# Designing a minibinder against adenylate kinase

The target is adenylate kinase from Flavobacteriaceae.

Target sequence: MNKGKIIFIGGIHAVGKGTVCKELAQKFNFEHLSASQVLKWDELSDSKNKKVQNLTTTQDRLLTNLNRIIEPNKKYLLDGHFTLLNSNGEPEKIDESTFIGIQPESIILLTCEPKIIYERLKQRDDLIYNLSVLEKMQQMEVEHANYISKRLNIPLFIVIDGNTSTIFEHLKNYENTN

Starting binder: MSDKDKRFRYTITGRNKKTGEEQPVILFARQNNEIKDQIINILIKSVRKLNSDDDDDDDDDIEIKIEEEELDQ

A model of the two together, with the target as the first chain:
């Protein structure tokens, strides 16, 4: 049986997922993947052998590329989102079929005060969301992460302000599983 | 590292009274974290909505328990 195991790391844009994932992957024997990099994986691989199946959705591309990357004896932290902005600039939940296809073993959801996220985006000159949209996105992120946790019957850990030391026991136990 | 850096684990458990099924959510926060209460309220509302697939009152079908544990520094 393939024991390639994924912990999904969620949280809205600029909550600090990338930094946390790098620190956790260095502390534990995990590989760090981001959903955006997985989506681009076929563009980053050998272009001569770029054989894209008939992929009609972003979800199909994500899942196909993820399955090509995952190795049976490795464990992964996959960072991504439960919500995205749609073409109207409104928060929208990512369909549950995406997470059913990922098959995460657990979810770690990073949160922080939306005002802090807003200031981070402003300082990066990357402010494309107003504060009310950020508040709505994090509310939906929590709601949808909880829904997916129950739908897949997997644990949900919510961490405020990047305080990840409290989940080290879970990560240590996960690292040691087959 | 001060007393303000004390850390807590919150276990928010929704129990379906009809089936007895429980699924906890674990939340890690500091004592003086303002967003903690907002997240707990979101979780409570989400648990009630997910378990109210019929026309019955949500409060009658779901029991919510919140447990707090102080963690070592």

All structures and binding effects described here are predicted by computation, not measured.

## The second strand and the helix

Variant 1 makes the swaps D3E, Q23R, I26Y and R30L in the starting binder, our baseline. On its second strand, Q23 hydrogen-bonds to target S149 and I154, I26 pairs backbone to backbone with target L156 and I158, and R30 grazes D161. D3 has no lasting contact. (Throughout, residues numbered above 100 are the target's, and the rest are the binder's.) How does predicted affinity change?

Prediction: It rises, and this variant becomes the baseline. R23 hydrogen-bonds to N146 and S149, Y26 keeps the pairing, L30 grazes N163, and E3 stays free. Arginine's reach may help, but no swap is tested alone.

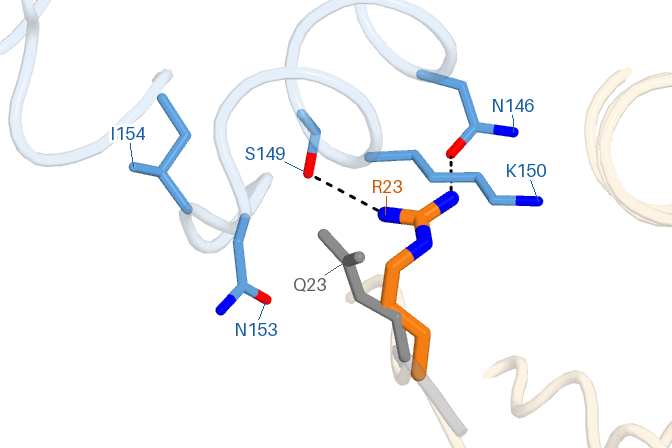
Q23R beside target N146, S149 and K150, with the old side chain gray, the new one orange and target residues blue. The close-ups each come from a single predicted structure, whose polar contacts are dashed; a bond that most other predictions lack is treated as absent in the text.

Variant 2 combines V25L, L27A, I39V and L50E. Strand residues V25 and L27 rest against L156, I158 and I160. On the helix, I39 touches T111 and I160, and L50 meets N146, Y147 and K150. Would these swaps tighten or loosen the grip?

Prediction: Loosen it greatly, leaving no reliable pose. Shortening positions 27 and 39 probably uncovers the greasy surface around I160.

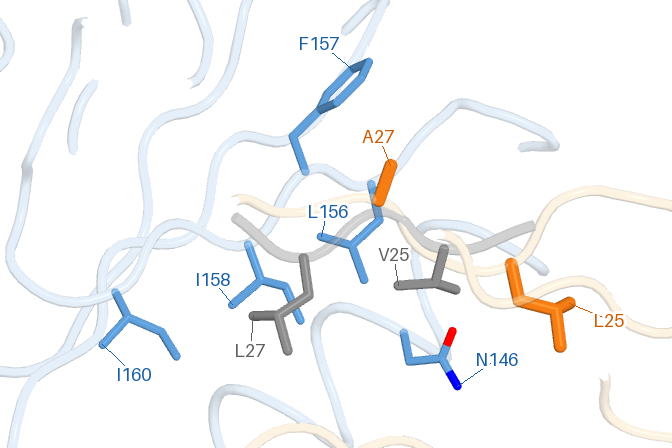
L27A and V25L, overlaid on the baseline pose, near target L156, I158 and I160.

Variant 3 carries V25M, F28L, K36E and L43V. V25 touches L156, while F28 lies against F157, T166 and I167 and pairs with the backbone of I158 and I160. Helix residue K36 grazes I160, and L43 contacts V142 and I158. Which binds more tightly, variant or baseline?

Prediction: The baseline, by far. The variant finds no dependable placement, perhaps because smaller side chains at 28 and 43 leave gaps.

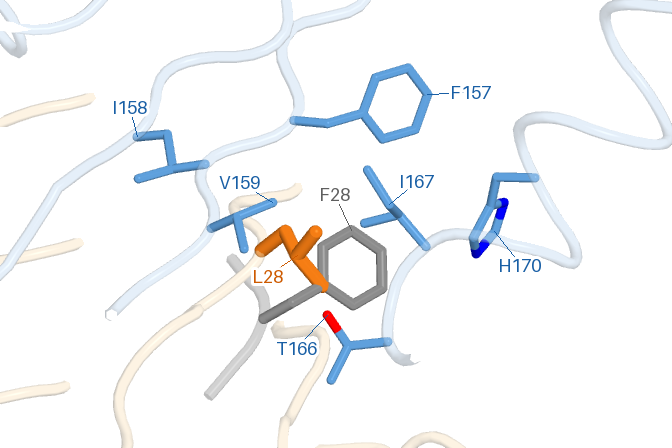
F28L, overlaid on the baseline pose, near target F157, T166 and I167.

Variant 4 brings F28D, I39V, I42M and S46G. F28 covers F157, T166 and I167, I39 meets T111 and I160, and helix residues I42 and S46 respectively touch Q139 and V142 and hydrogen-bond to N146. Does this weaken binding?

Prediction: Yes, it does. D28 keeps the backbone pairing and hydrogen-bonds to T166, but leaves F157 and I167. V39 makes only glancing contact, G46 loses the hydrogen bond, and M42 adds E143. The new contacts apparently cannot repay the losses.

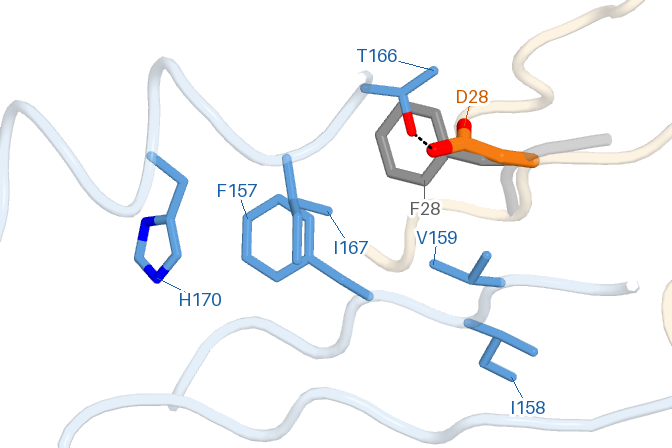
F28D beside target F157, T166 and I167.

## The start of the helix and its neighbors

Variant 5 introduces R23I, Y26F, I35F and S46T. R23 and S46 both hydrogen-bond to N146, Y26 pairs with the target strand, and I35, opening the helix, nestles against C112, E113 and I160. If built, would it beat the baseline?

Prediction: Probably not; it would fall far short. The binder shifts, and all four positions lose lasting contact. Isoleucine cannot make arginine's hydrogen bonds, and phenylalanine may be too bulky at 35.

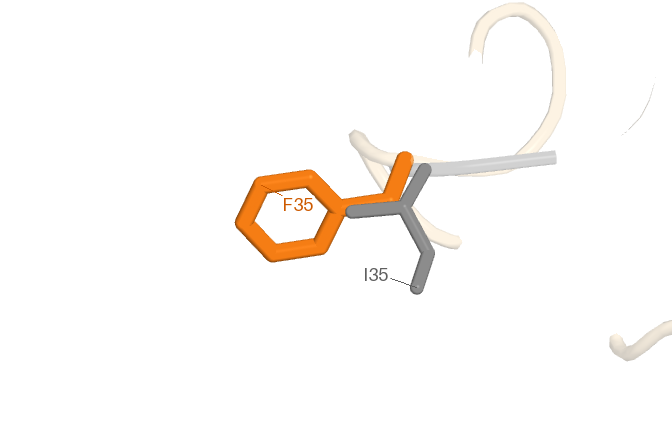
I35F, with the baseline binder overlaid on the variant's pose and no target residues drawn.

Variant 6 has R23K, A29L, I35L and L43F. R23 bonds to N146 and S149, strand residue A29 and I35 both touch I160, and L43 meets V142 and I158. Is this likely to strengthen binding?

Prediction: No, it probably weakens it sharply, and the pose becomes uncertain. Enlarging both 29 and 43 may crowd the interface.

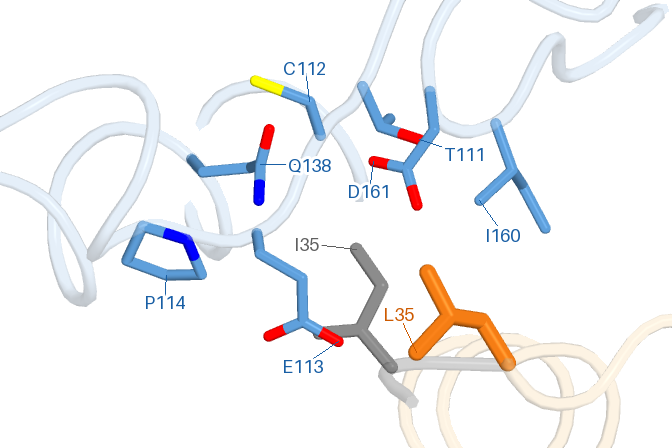
I35L beside target C112, E113 and I160.

## Along the paired strands

Variant 7 joins V25A, L27N and V47L. V25 and L27 cover L156, I158 and I160, while helix residue V47 only brushes N146. What happens to predicted affinity?

Prediction: It falls steeply, with no trustworthy pose. Small alanine and polar asparagine are plausibly poor partners for this hydrophobic row.

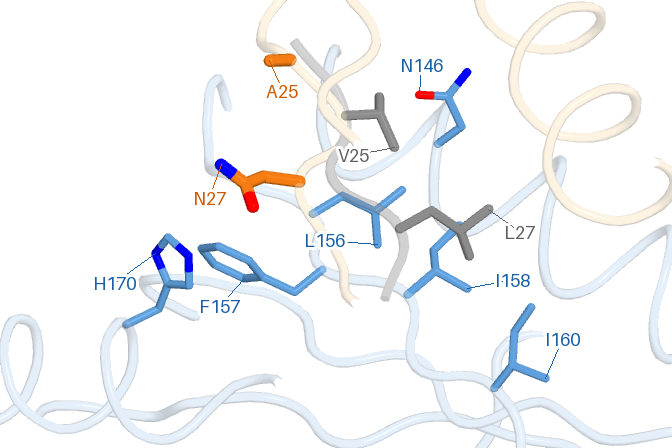
L27N and V25A, overlaid on the baseline pose, near target L156, I158 and I160.

Variant 8 makes F28Y, A29E and L43M. F28 pairs with the target strand and touches F157, T166 and I167. A29 meets I160, and L43 meets V142 and I158. Does the grip tighten or loosen?

Prediction: It loosens greatly. M43 keeps its contacts and adds N146, but Y28 loses the backbone pairing and E29 loses I160. The added hydroxyl, or a charge beside I160, may pry the strands apart.

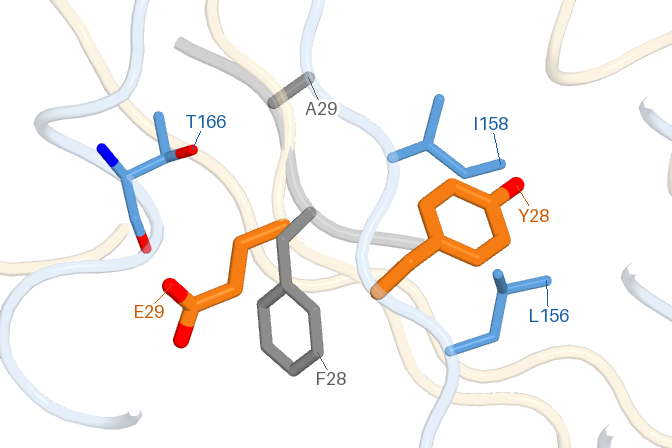
F28Y and A29E near target L156, I158 and T166, with the baseline binder overlaid on the variant's pose.

Variant 9 combines L27I, V47I and D54E. L27 lies on I158 and I160, V47 brushes N146, and D54, farther along the helix, has no lasting partner. Which binds more tightly, variant or baseline?

Prediction: The variant, which becomes the baseline. I27 and I47 keep the old contacts, and E54 forms a salt bridge with K150, although L43 loses V142 and I158. Glutamate's extra reach and isoleucine's preference for strands could both contribute.

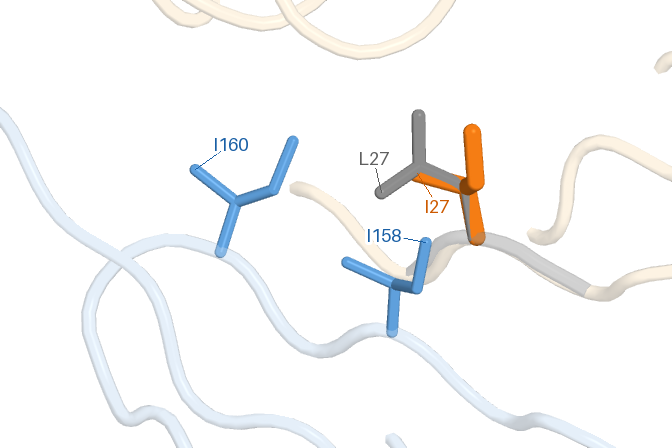
L27I beside target I158 and I160.

## Around target K150

Variant 10 carries R23I, I39V, L50M and E54R. R23 bonds to N146 and S149, I39 touches I160, L50 meets N146, Y147 and K150, and E54 pairs with K150's charge. Does this weaken binding?

Prediction: Yes, severely, and no convincing pose remains. Likely costs are the hydrogen bonds at 23 and a salt bridge turned into repulsion at 54.

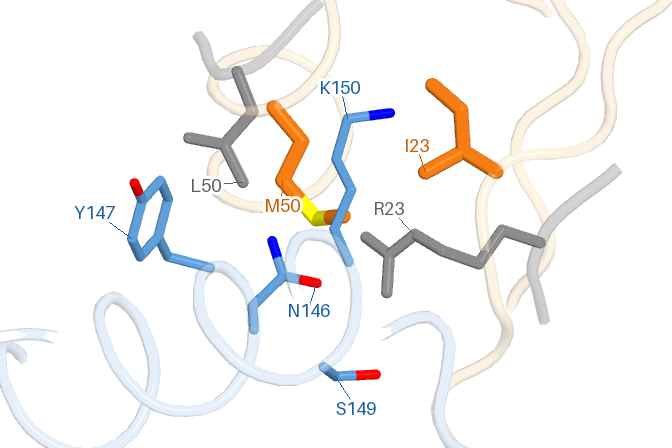
L50M and R23I, overlaid on the baseline pose, near target N146, Y147, S149 and K150.

Variant 11 brings R23Q, Y26F, I35L and L50Q. R23 and L50 both contact N146 and K150, Y26 lies on F157, and I35 touches C112, E113 and I160. If built, would it outdo the baseline?

Prediction: Probably not; it would fall short. F26 and L35 preserve their contacts, and Q23 bonds to S149 and I154 but not N146. Q50 retains only Y147, so thinner contact with the target helix may explain the decline.

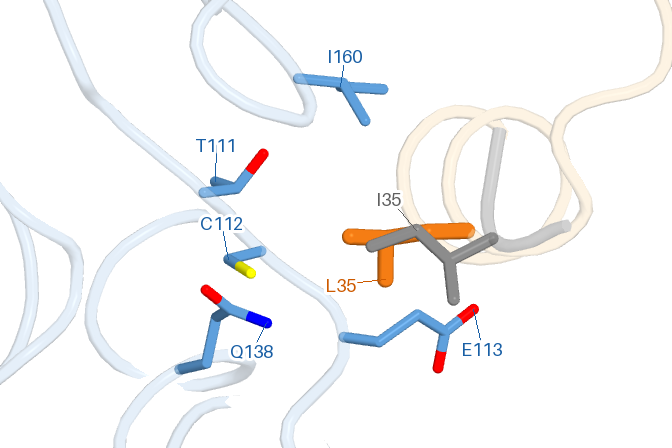
I35L beside target T111, C112, E113 and I160.

## Around target F157 and I158

Variant 12 introduces Y26W, I27D, F28M and I35T. Y26 and F28 touch F157, I27 covers I158 and I160, and I35 meets C112, E113 and I160. Is stronger binding likely?

Prediction: No, it is probably far weaker, with no reliable pose. Burying aspartate's charge against two isoleucines is a likely penalty.

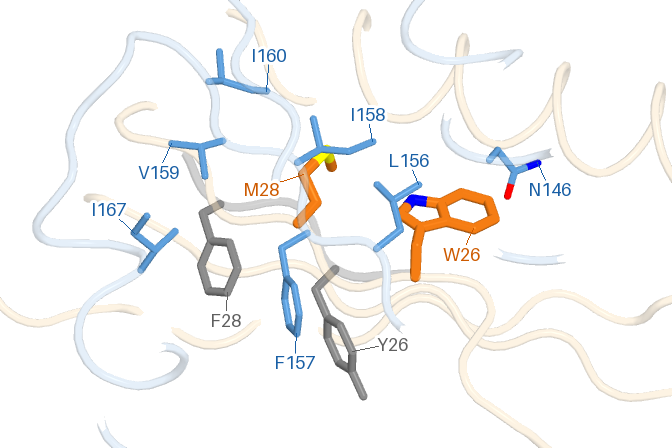
F28M and Y26W, overlaid on the baseline pose, near target F157, V159 and I167.

Variant 13 has Y26W, F28I, A29R and L30Q. Y26 touches F157, F28 spans F157, V159, T166 and I167, A29 meets I160, and L30 grazes N163. How does predicted affinity respond?

Prediction: It falls sharply. The backbone pairing survives, W26 adds P155, and Q30 hydrogen-bonds to N163. However, I28's side chain keeps only T166, while R29 and I35 draw away from I160. Lost hydrophobic packing seems to outweigh the gains.

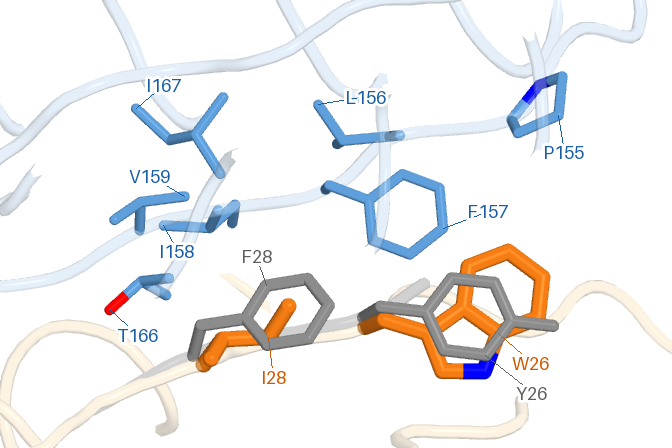
F28I and Y26W beside target P155, F157 and T166.

Variant 14 joins F28V, N33I, S46Y and D72Y. F28 spans F157, V159, T166 and I167, loop residue N33 hydrogen-bonds to D161, S46 bonds to N146, and D72 in the tail grazes E169. Would the grip tighten or loosen?

Prediction: It would loosen greatly, leaving the pose uncertain. Valine may underfill site 28, isoleucine cannot replace N33's hydrogen bond, and tyrosine may crowd site 46.

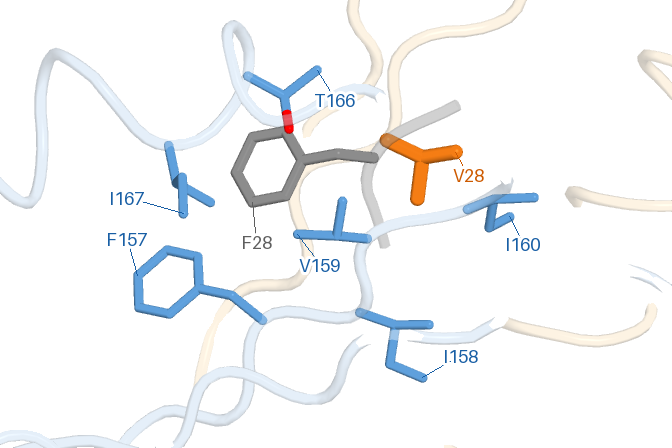
F28V beside target F157, V159, T166 and I167.

Variant 15 makes V25W, K36I and L43N. V25 rests on L156, K36 brushes I160, and L43 now touches N146. Which binds more tightly, variant or baseline?

Prediction: The baseline, by a wide margin; the variant has no dependable placement. Tryptophan may not fit beside L156, and asparagine may disturb the helix's hydrophobic face.

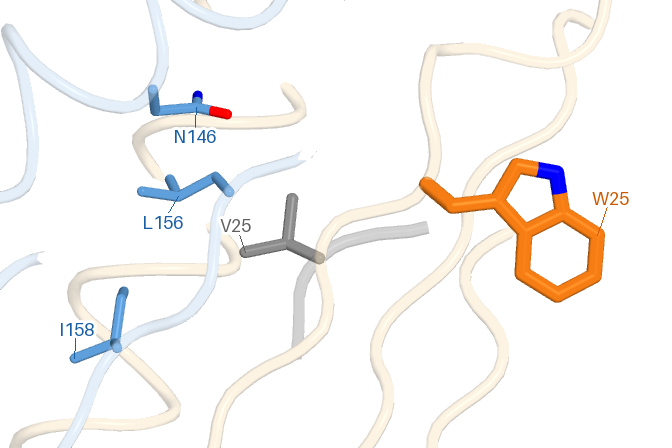
V25W, overlaid on the baseline pose, near target N146, L156 and I158.

## What this target wants

The best design is variant 9, which also carries variant 1's swaps. It is predicted to bind far better than the starting binder, with a confidently modelled interface.

Final binder: MSEKDKRFRYTITGRNKKTGEERPVYIFALQNNEIKDQIINILIKSIRKLNSDEDDDDDDDIEIKIEEEELDQ

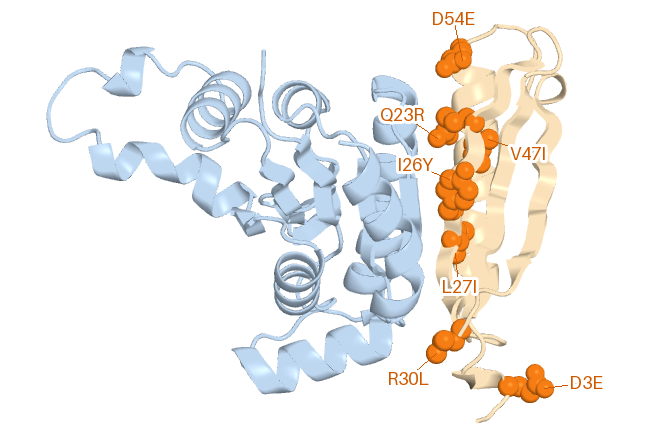
The final complex, with the target pale blue, the binder pale orange and side chains that differ from the start as orange spheres.

Because swaps always came in groups, individual preferences are inferences. The predictions favor a binder strand that pairs with target L156 to I160 through positions 26 and 28. It carries valine at 25, an aromatic at 26, isoleucine or leucine at 27, phenylalanine at 28 and small alanine at 29. Every variant that replaces F28 fares worse.

On the helix, they favor medium-sized hydrophobic side chains at 35, 39, 42, 43 and 50, covering target I160, V142, N146 and Y147. Polar residues complete the interface: R23 and S46 hydrogen-bond to N146, N33 bonds to D161, and E54 pairs with K150.

The predictions disfavor small or polar side chains at 27, large or charged ones at 29, extra bulk at 25, loss of hydrogen bonding at 23, and positive charge at 54.